Nanobody variants against a Chitinophagaceae DUF6922 protein

The target is a DUF6922 domain-containing protein from Chitinophagaceae, possibly a single domain of it. Its site spans helices and loops, mixing aromatic and other nonpolar side chains with polar and basic ones.

Target sequence: MDKAVKISSVFPKHLFWDVKLEQLDADRDQDLIIPRALFMTSEISFQEDIEKLERIYSSAAIINTLKNTKERISNRVCEMVADRYHIPVFHRYSHR

Starting nanobody: EVQLLESGGGEVQPGGSLRLSCAASGFTFSKSFMSWYRQAPGKQREWVSTINPGGDTFYAESVKGRFTISRDNAKNTLYLQMSSLRAEDTAVYYCAAFEWDDDTGDHYFYWGQGTLVTVKP

Co-folded model of the target and the binder:
């Protein structure tokens, strides 16, 4: 029996429009969950949104996933993450 | 210049129905994730429903089976058909839009001013 965190109890369904949220596993699906949790974040909601991730994942896992993801995540979100963790700014898009 | 203008709120008896509308302008409506949120007196704003650009619909468990979200891209209008209303559905209902720009990687989130729904006890 899987003992993994139940993702559907932490995150809302509308962020996971193309998968069955109830079937996601925190370890196996890390590369989807981390960017989707932050997809619609704002400066106002960012702290709450990333704190949900931090209850499940290390800062190292969050940072590494965001640097390498193929999911849509804005440069602004990457900047907020870098500021929170005191690391050099990183971006997903090469526009000035 | 982005505007989201909700309408259709009002007072209704338990078990009744209302249809909310949200007229949108100033962004590419057909490419946006459109949502309804609500805020009851003394409570935090909560997500109610979303319809994505592809037309897939999602509902909070508290409204599933009673509310139907839809969109009309030709009229830039979002709808929420509310049925079997209960006192607990009393809230200000907000239209919200989320836009992602694939070319720039920017995202935008927009809110309407809300429309009041009151379900009399």
């Amino acid at each position: 029996m899987d003992k993994a965190v139940k993702i559907s109890s932490v995150f809302p369904k509308h962020l996971f429009w193309d998968v069955k949220l109830e079937q996601l596993d925190a370890d196996r699906d890390q590369d989807l969950i981390i960017p989707r949790a932050l997809f619609m974040t704002s400066e106002i909601s960012f702290q709450e949104d990333i704190e949900k991730l931090e209850r499940i994942y290390s800062s190292a896992a969050i940072i590494n996933t965001l640097k390498n993801t193929k999911e849509r995540i804005s440069n602004r979100v990457c900047e907020m993450v870098a500021d929170r963790y005191h690391i050099p700014v990183f971006h997903r898009y090469s526009h000035r | 210049e982005v505007q989201l203008l909700e309408s259709g709120g009002g007072e209704v008896q338990p078990g009744g129905s209302l249809r909310l509308s949200c007229a949108a302008s100033g962004f590419t409506f057909s490419k946006s994730f459109m949502s309804w949120y609500r805020q009851a007196p003394g409570k935090q704003r909560e997500w109610v429903s979303t319809i994505n650009p592809g037309g897939d619909t999602f509902y909070a468990e508290s409204v599933k089976g009673r509310f139907t979200i839809s969109r009309d891209n030709a009229k830039n209008t979002l709808y929420l058909q509310m049925s079997s209303l209960r006192a607990e559905d009393t809230a200000v209902y907000y239209c919200a839009a989320f836009e992602w720009d694939d070319d720039t990687g920017d995202h935008y989130f927009y809110w309407g001013q809300g429309t009041l729904v009151t379900v009399k006890p």

Residues are numbered sequentially along each chain, without an antibody numbering scheme. All structures and binding effects here are computed, and confirming them would take experiments.

In the starting model, binder Trp47 in the framework and Thr50 and Phe58 in CDR2 surround target His14. Binder Phe33 in CDR1 lies against target Trp17 and Phe39. CDR3 covers the target from Phe39 to Thr41 and from Arg72 to Ser74, with binder Asp102 forming a salt bridge to target Arg72. Each variant edits the nanobody and is compared with the parent sequence, meaning the best design up to that point.

T50M+W100P changes Thr50, which rests on target His14, and CDR3 Trp100, which spreads across target Phe39, Arg72, Ile73, Ser74 and Tyr93. The pair is predicted to be neutral and is not kept. Pro100 retains only target Arg72, and binder His107 loses its hydrogen bonds to the target backbone. However, Met50 adds contact with target Met40, and binder Gly105 bonds backbone to backbone with target Asn75. These gains may offset the losses.

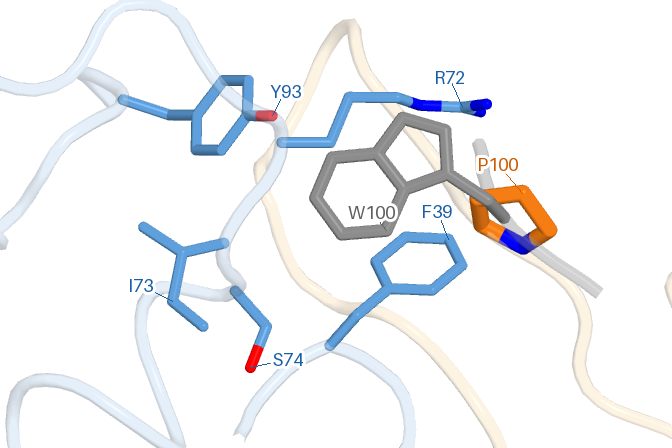
W100P is shown with target Phe39, Arg72, Ile73, Ser74 and Tyr93, with the old side chain gray, the new one orange and target residues blue. In every panel, a dashed line is a polar contact in that particular model; only those that persist from model to model count as bonds in the text.

F109H replaces a CDR3 phenylalanine that leans on target Met40. Predicted binding is greatly improved, and this becomes the parent sequence. His109 still meets Met40, reaches target Ser42 and hydrogen-bonds to the backbone of target Met40 and Thr41, while binder His107 gives up its bonds to target Phe39 and Thr41. Imidazole probably suits this spot because it combines a flat packing surface with nitrogens that can pair with exposed peptide groups.

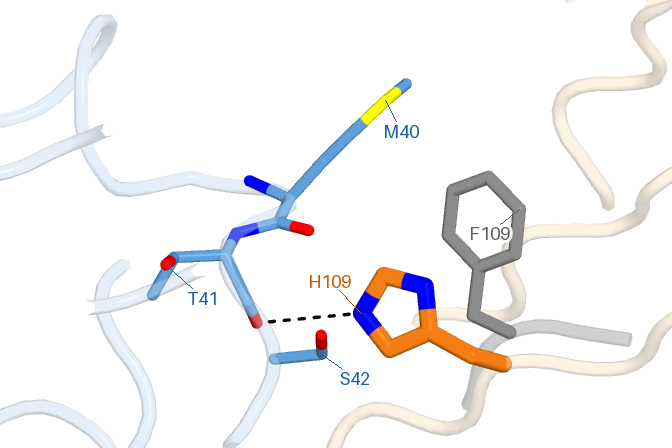
F109H is shown beside target Met40, Thr41 and Ser42.

F33W+H109F enlarges Phe33, now against target Trp17, Phe39 and Met40, and replaces the histidine bonded to target Met40 and Thr41. The variant ranks worse and is set aside. Trp33 adds contact with target Arg72, but Phe109 only grazes target Met40. Losing the His109 bonds is the likely cost, even though binder His107 recovers its own. The effect of Trp33 cannot be separated here.

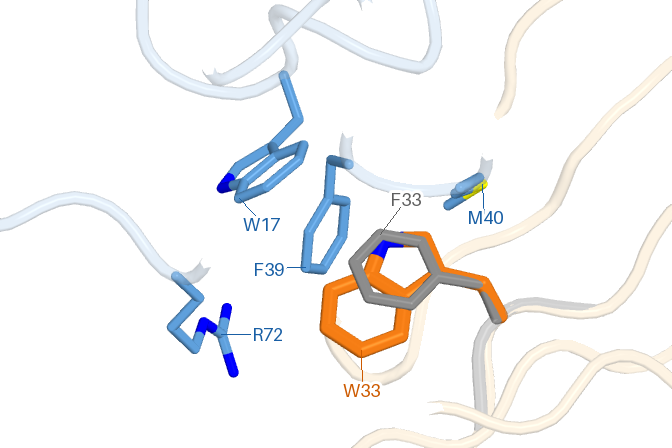
F33W is shown among target Trp17, Phe39, Met40 and Arg72.

F98L+W100F shrinks two CDR3 aromatics: Phe98, which sits on target Phe39 and Met40, and Trp100, which spans target Phe39, Arg72 to Ser74 and Tyr93. This is predicted to be strongly deleterious, so the parent sequence stands. The nanobody cannot be placed reliably, leaving no new contacts to read. Reduced coverage of target Phe39 is a plausible cause, but neither edit can be singled out.

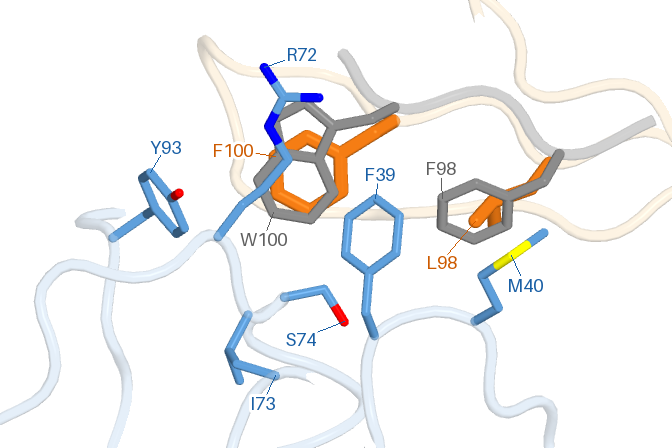
F98L+W100F is shown with target Phe39, Met40, Arg72, Ile73, Ser74 and Tyr93.

H109Q puts a flexible amide in place of the ring that bonds to the backbone of target Met40 and Thr41. The modelled interface deteriorates sharply, and His109 stays. Gln109 merely brushes target Met40, Thr41 and Ser42. A salt bridge from binder Asp102 to target Arg72 and a bond from binder His107 to target Phe39 return without rescuing it. Polarity alone seems insufficient at 109, where a rigid ring may hold the bonding atoms in place.

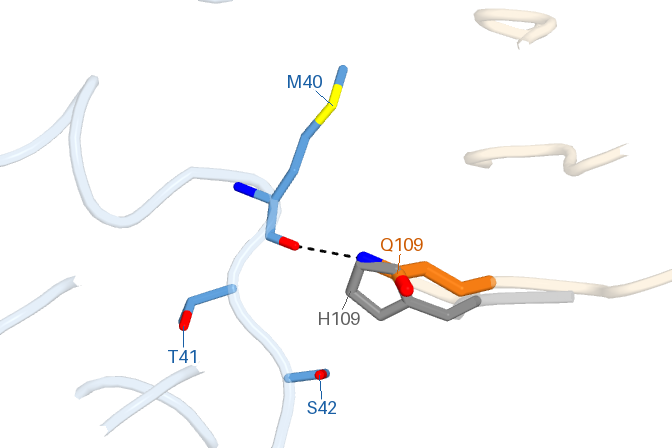
H109Q is shown next to target Met40, Thr41 and Ser42.

F33Y+T104L alters Phe33, on target Trp17, Phe39 and Met40, and CDR3 Thr104, whose backbone bonds to target His95. The combination is predicted to impair binding and is dropped. Tyr33 gains a hydrogen bond to target Arg72 but leaves Trp17, while Leu104 loses the His95 bond and only skims target Tyr93. Either loss could account for the result.

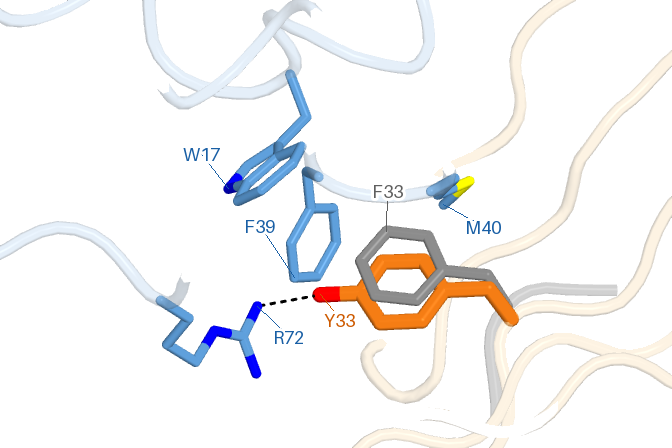
F33Y is shown with target Trp17, Phe39, Met40 and Arg72.

F33Q exchanges the same CDR1 ring, set among target Trp17, Phe39 and Met40, for an amide. It ranks far worse and is not carried forward. The model finds no dependable binding arrangement. Since those target side chains form a largely nonpolar patch, glutamine probably lacks the broad hydrophobic face needed to cover it.

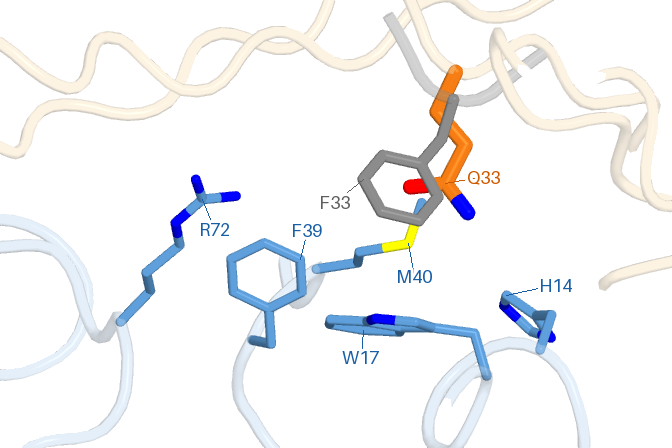
F33Q is shown with target His14, Trp17, Phe39, Met40 and Arg72.

Y59W enlarges a CDR2 residue in only glancing contact with target Lys13. Predicted binding is essentially unchanged, and the parent sequence keeps Tyr59. Trp59 is just as marginal, suggesting that this position lies at the rim. Binder Lys64 no longer sits near the similarly charged target Lys13, with no evident benefit.

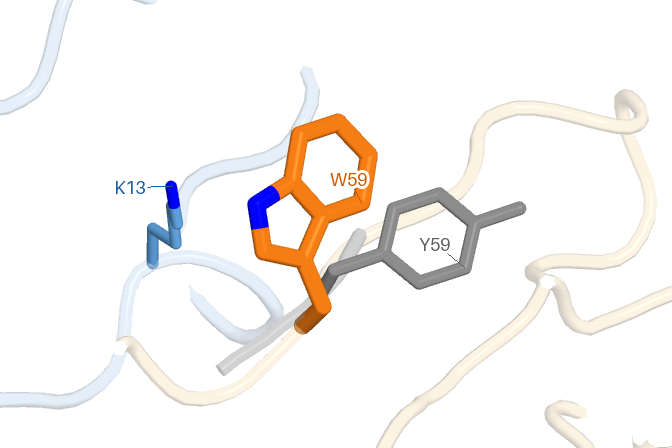
Y59W is shown near target Lys13.

H107N+H109F replaces both CDR3 histidines, His107 against target Ser74 and His109 bonded to target Met40 and Thr41. Predicted binding is greatly reduced, and neither edit is kept. Asn107 makes only faint contact with target Phe39, Ser74 and Val77, and Phe109 lies on target Met40 without hydrogen bonds. The binder's Asp102 salt bridge returns, but neither edited position now holds the target backbone, which probably matters more.

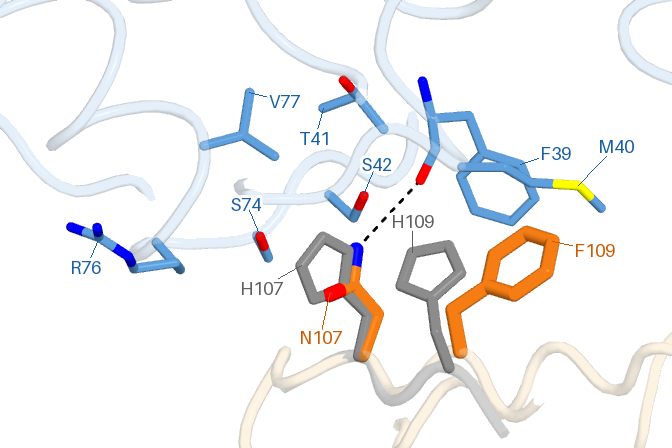
H107N+H109F is shown with target Phe39 to Ser42, Ser74, Arg76 and Val77.

F98Y adds a hydroxyl to the ring lying on target Phe39 and Met40. The edit is predicted to be deleterious, so Phe98 remains. Tyr98 preserves both contacts and adds a hydrogen bond to the backbone of target Phe39, so the contacts do not explain the decline. Burying the hydroxyl may cost more in lost hydration than the bond repays.

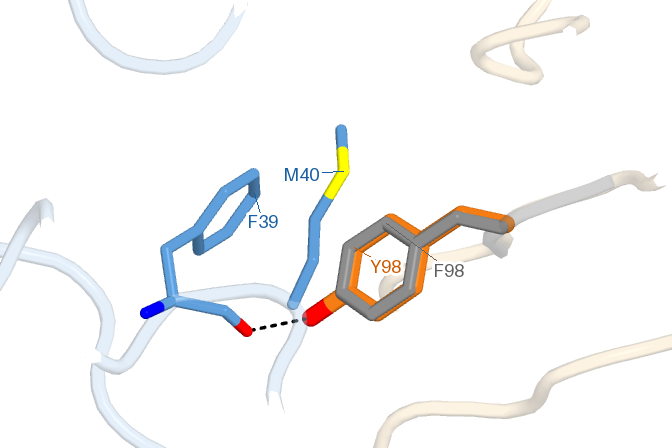
F98Y is shown against target Phe39 and Met40.

H107Y places a larger ring where His107 meets target Ser74. This is predicted to impair binding severely, and the parent sequence is retained. No trustworthy model of the complex emerges. One possibility is that tyrosine is too bulky for the space between target Phe39 and Ser74.

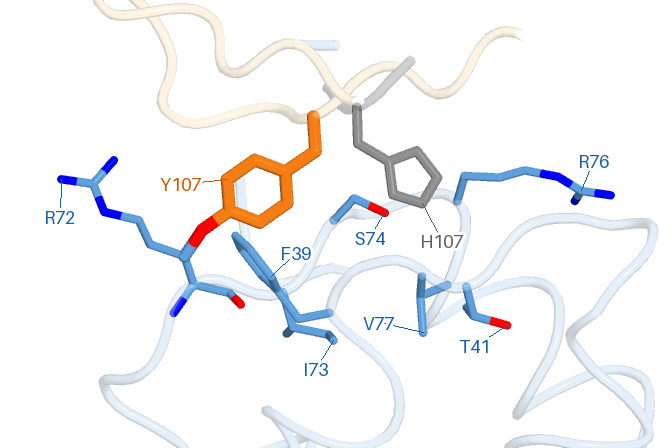
H107Y is shown with target Phe39, Thr41, Arg72 to Ser74, Arg76 and Val77.

F33W+T50N changes Phe33, on target Trp17, Phe39 and Met40, together with Thr50, on target His14. The modelled interface improves, and both edits enter the parent sequence. Trp33 keeps the old contacts and extends to target Arg72, while Asn50 meets His14 as threonine did. The wider indole is a plausible contributor, which would fit the earlier F33W+H109F decline arising at position 109, but no variant isolates Trp33 or Asn50.

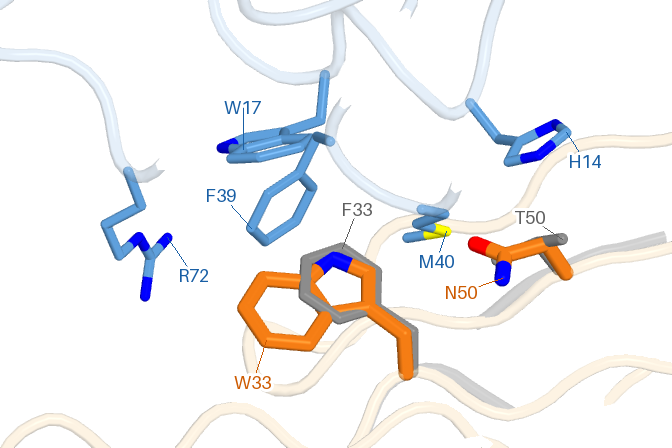
F33W+T50N is shown with target His14, Trp17, Phe39, Met40 and Arg72.

F58E+D102Y replaces Phe58, which now covers target Lys13, His14 and Trp17, and CDR3 Asp102, now only lightly touching target Arg72. The variant ranks far worse and is discarded. Glu58 contacts target Pro12 and Lys13 and hydrogen-bonds to the Lys13 and His14 backbone and the His14 side chain, but abandons Trp17. Tyr102 lies against and bonds to target Arg72, which binder Trp33 no longer reaches. The new polar bonds apparently cannot replace the lost aromatic packing, though either edit could be responsible.

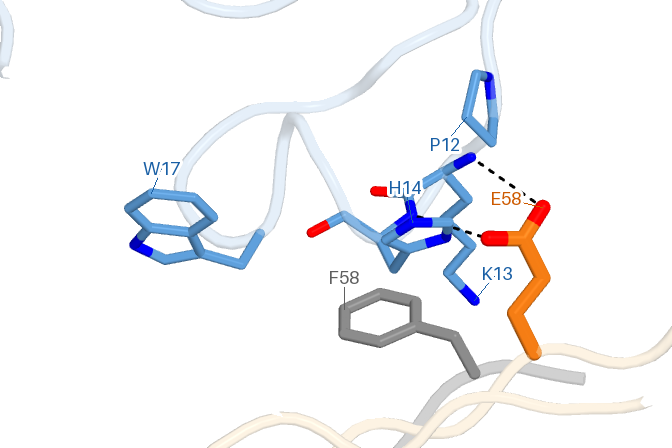
F58E is shown with target Pro12, Lys13, His14 and Trp17.

N50Y+F98Y introduces tyrosines at Asn50, beside target His14, and Phe98, on target Phe39 and Met40. Predicted binding is reduced, leaving the parent sequence as it is. Tyr50 adds target Met40, and Tyr98 again bonds to the backbone of target Phe39. Meanwhile, binder Trp47 loses target His14, and binder His109 loses its bond to target Thr41. F98Y is unfavorable alone and may suffice to explain this, though Tyr50 could also crowd its neighbors.

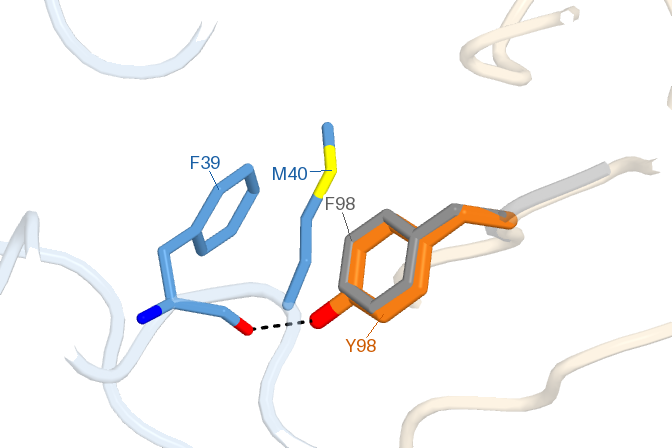
F98Y is shown beside target Phe39 and Met40.

D106S+H107Q edits adjacent CDR3 residues: Asp106, which grazes target His95, and His107, which rests on target Ser74. The pair is predicted to be beneficial and is carried forward. Ser106 has no persistent target contact, while Gln107 keeps Ser74 and bonds to the backbone of target Phe39 and Thr41. Binder His109 loses its bond to target Met40 but holds Thr41, and binder Lys64 is no longer close to target Lys13. Having positions 107 and 109 engage the backbone together may explain the gain, although removing Asp106 could also contribute.

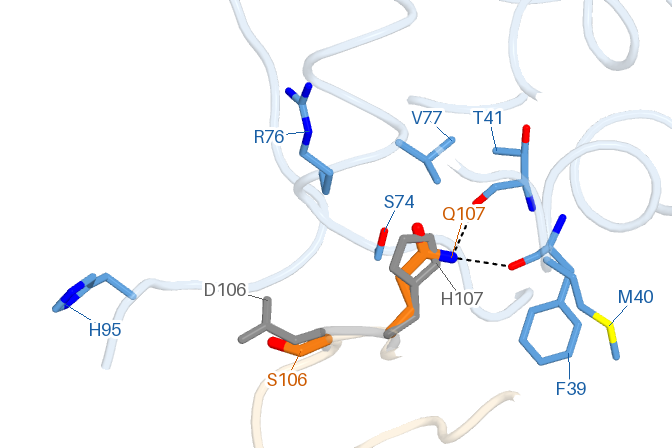
D106S+H107Q is shown with target Phe39 to Thr41, Ser74, Arg76, Val77 and His95.

F58Y+F98L alters Phe58, over target Lys13, His14 and Trp17, and Phe98, over target Phe39 and Met40. The modelled interface deteriorates greatly, and both phenylalanines stay. Tyr58 has the same partners as before, but Leu98 reaches only Met40. Binder Trp100 also loses target Phe39, and binder Trp33 loses target Arg72, which pairs with binder Asp102 again. Leu98 is the likelier cause, since it appears to leave Phe39 poorly covered, but it is never tested alone.

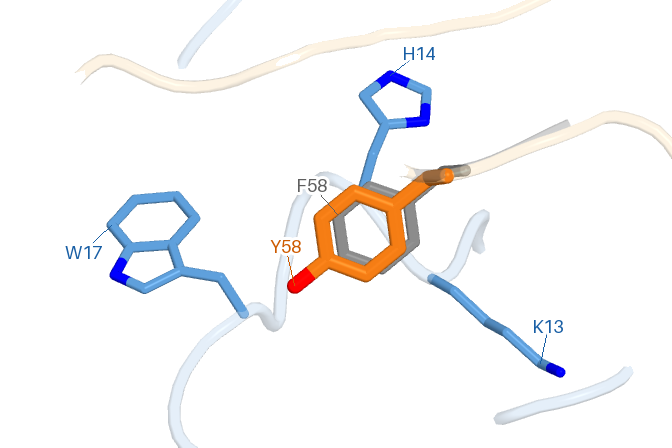
F58Y is shown with target Lys13, His14 and Trp17.

S106N changes a CDR3 serine with no lasting partner on the target. It is predicted to be neutral, and Ser106 is retained. Asn106 only just reaches target Arg96, so this position probably accepts either small, uncharged polar residue.

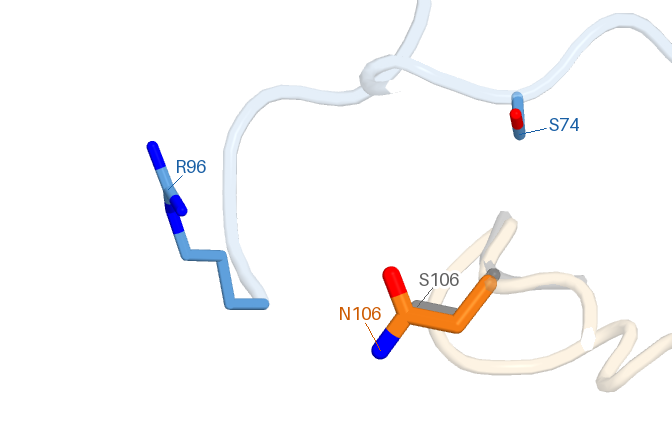
S106N is shown with target Ser74 and Arg96.

The best design overall carries F33W+T50N+D106S+H107Q+F109H. It ranks far better than the starting nanobody, and its interface is modelled with confidence.

Final nanobody: EVQLLESGGGEVQPGGSLRLSCAASGFTFSKSWMSWYRQAPGKQREWVSNINPGGDTFYAESVKGRFTISRDNAKNTLYLQMSSLRAEDTAVYYCAAFEWDDDTGSQYHYWGQGTLVTVKP

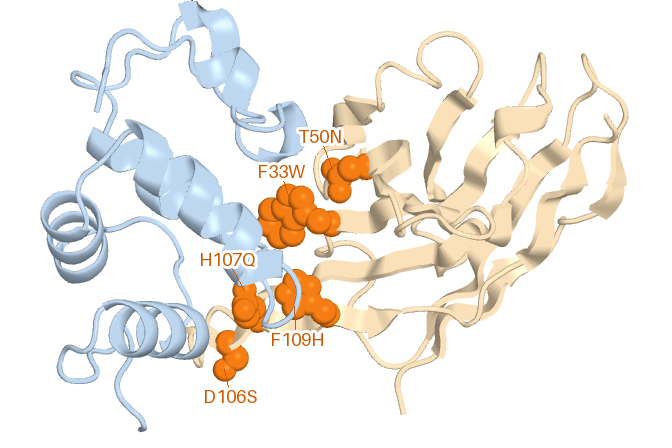
The whole final complex is shown with the target pale blue, the binder pale orange and the side chains that differ from the start as orange spheres.

The predictions favor a binder that covers target Trp17, Phe39 and Met40 with aromatic rings and hydrogen-bonds to the adjoining backbone from Phe39 to Thr41. The clearest preference is histidine at binder position 109, where phenylalanine and glutamine both rank far worse. Glutamine at 107, supported together with Ser106, supplies further backbone bonds. The binder's aromatic core calls for phenylalanine at 98 and phenylalanine or tryptophan at 33, with tryptophan favored in combination with Asn50.

Around that core, binder Trp47, Asn50 and Phe58 enclose target His14, and Phe58 also covers target Trp17. Binder Trp100 links target Phe39 to the Arg72 loop and Tyr93, although the neutral T50M+W100P result suggests that its loss can be offset. Binder positions 59 and 106 tolerate the conservative edits tried.

The predictions argue against glutamine at binder position 33, tyrosine at 98 or 107, and probably leucine at 98. They also disfavor variants that trade aromatic contact with target Trp17 for extra hydrogen bonds, and they give little reason to pursue a salt bridge to target Arg72 at the expense of the packing and backbone bonds around target Phe39 to Thr41.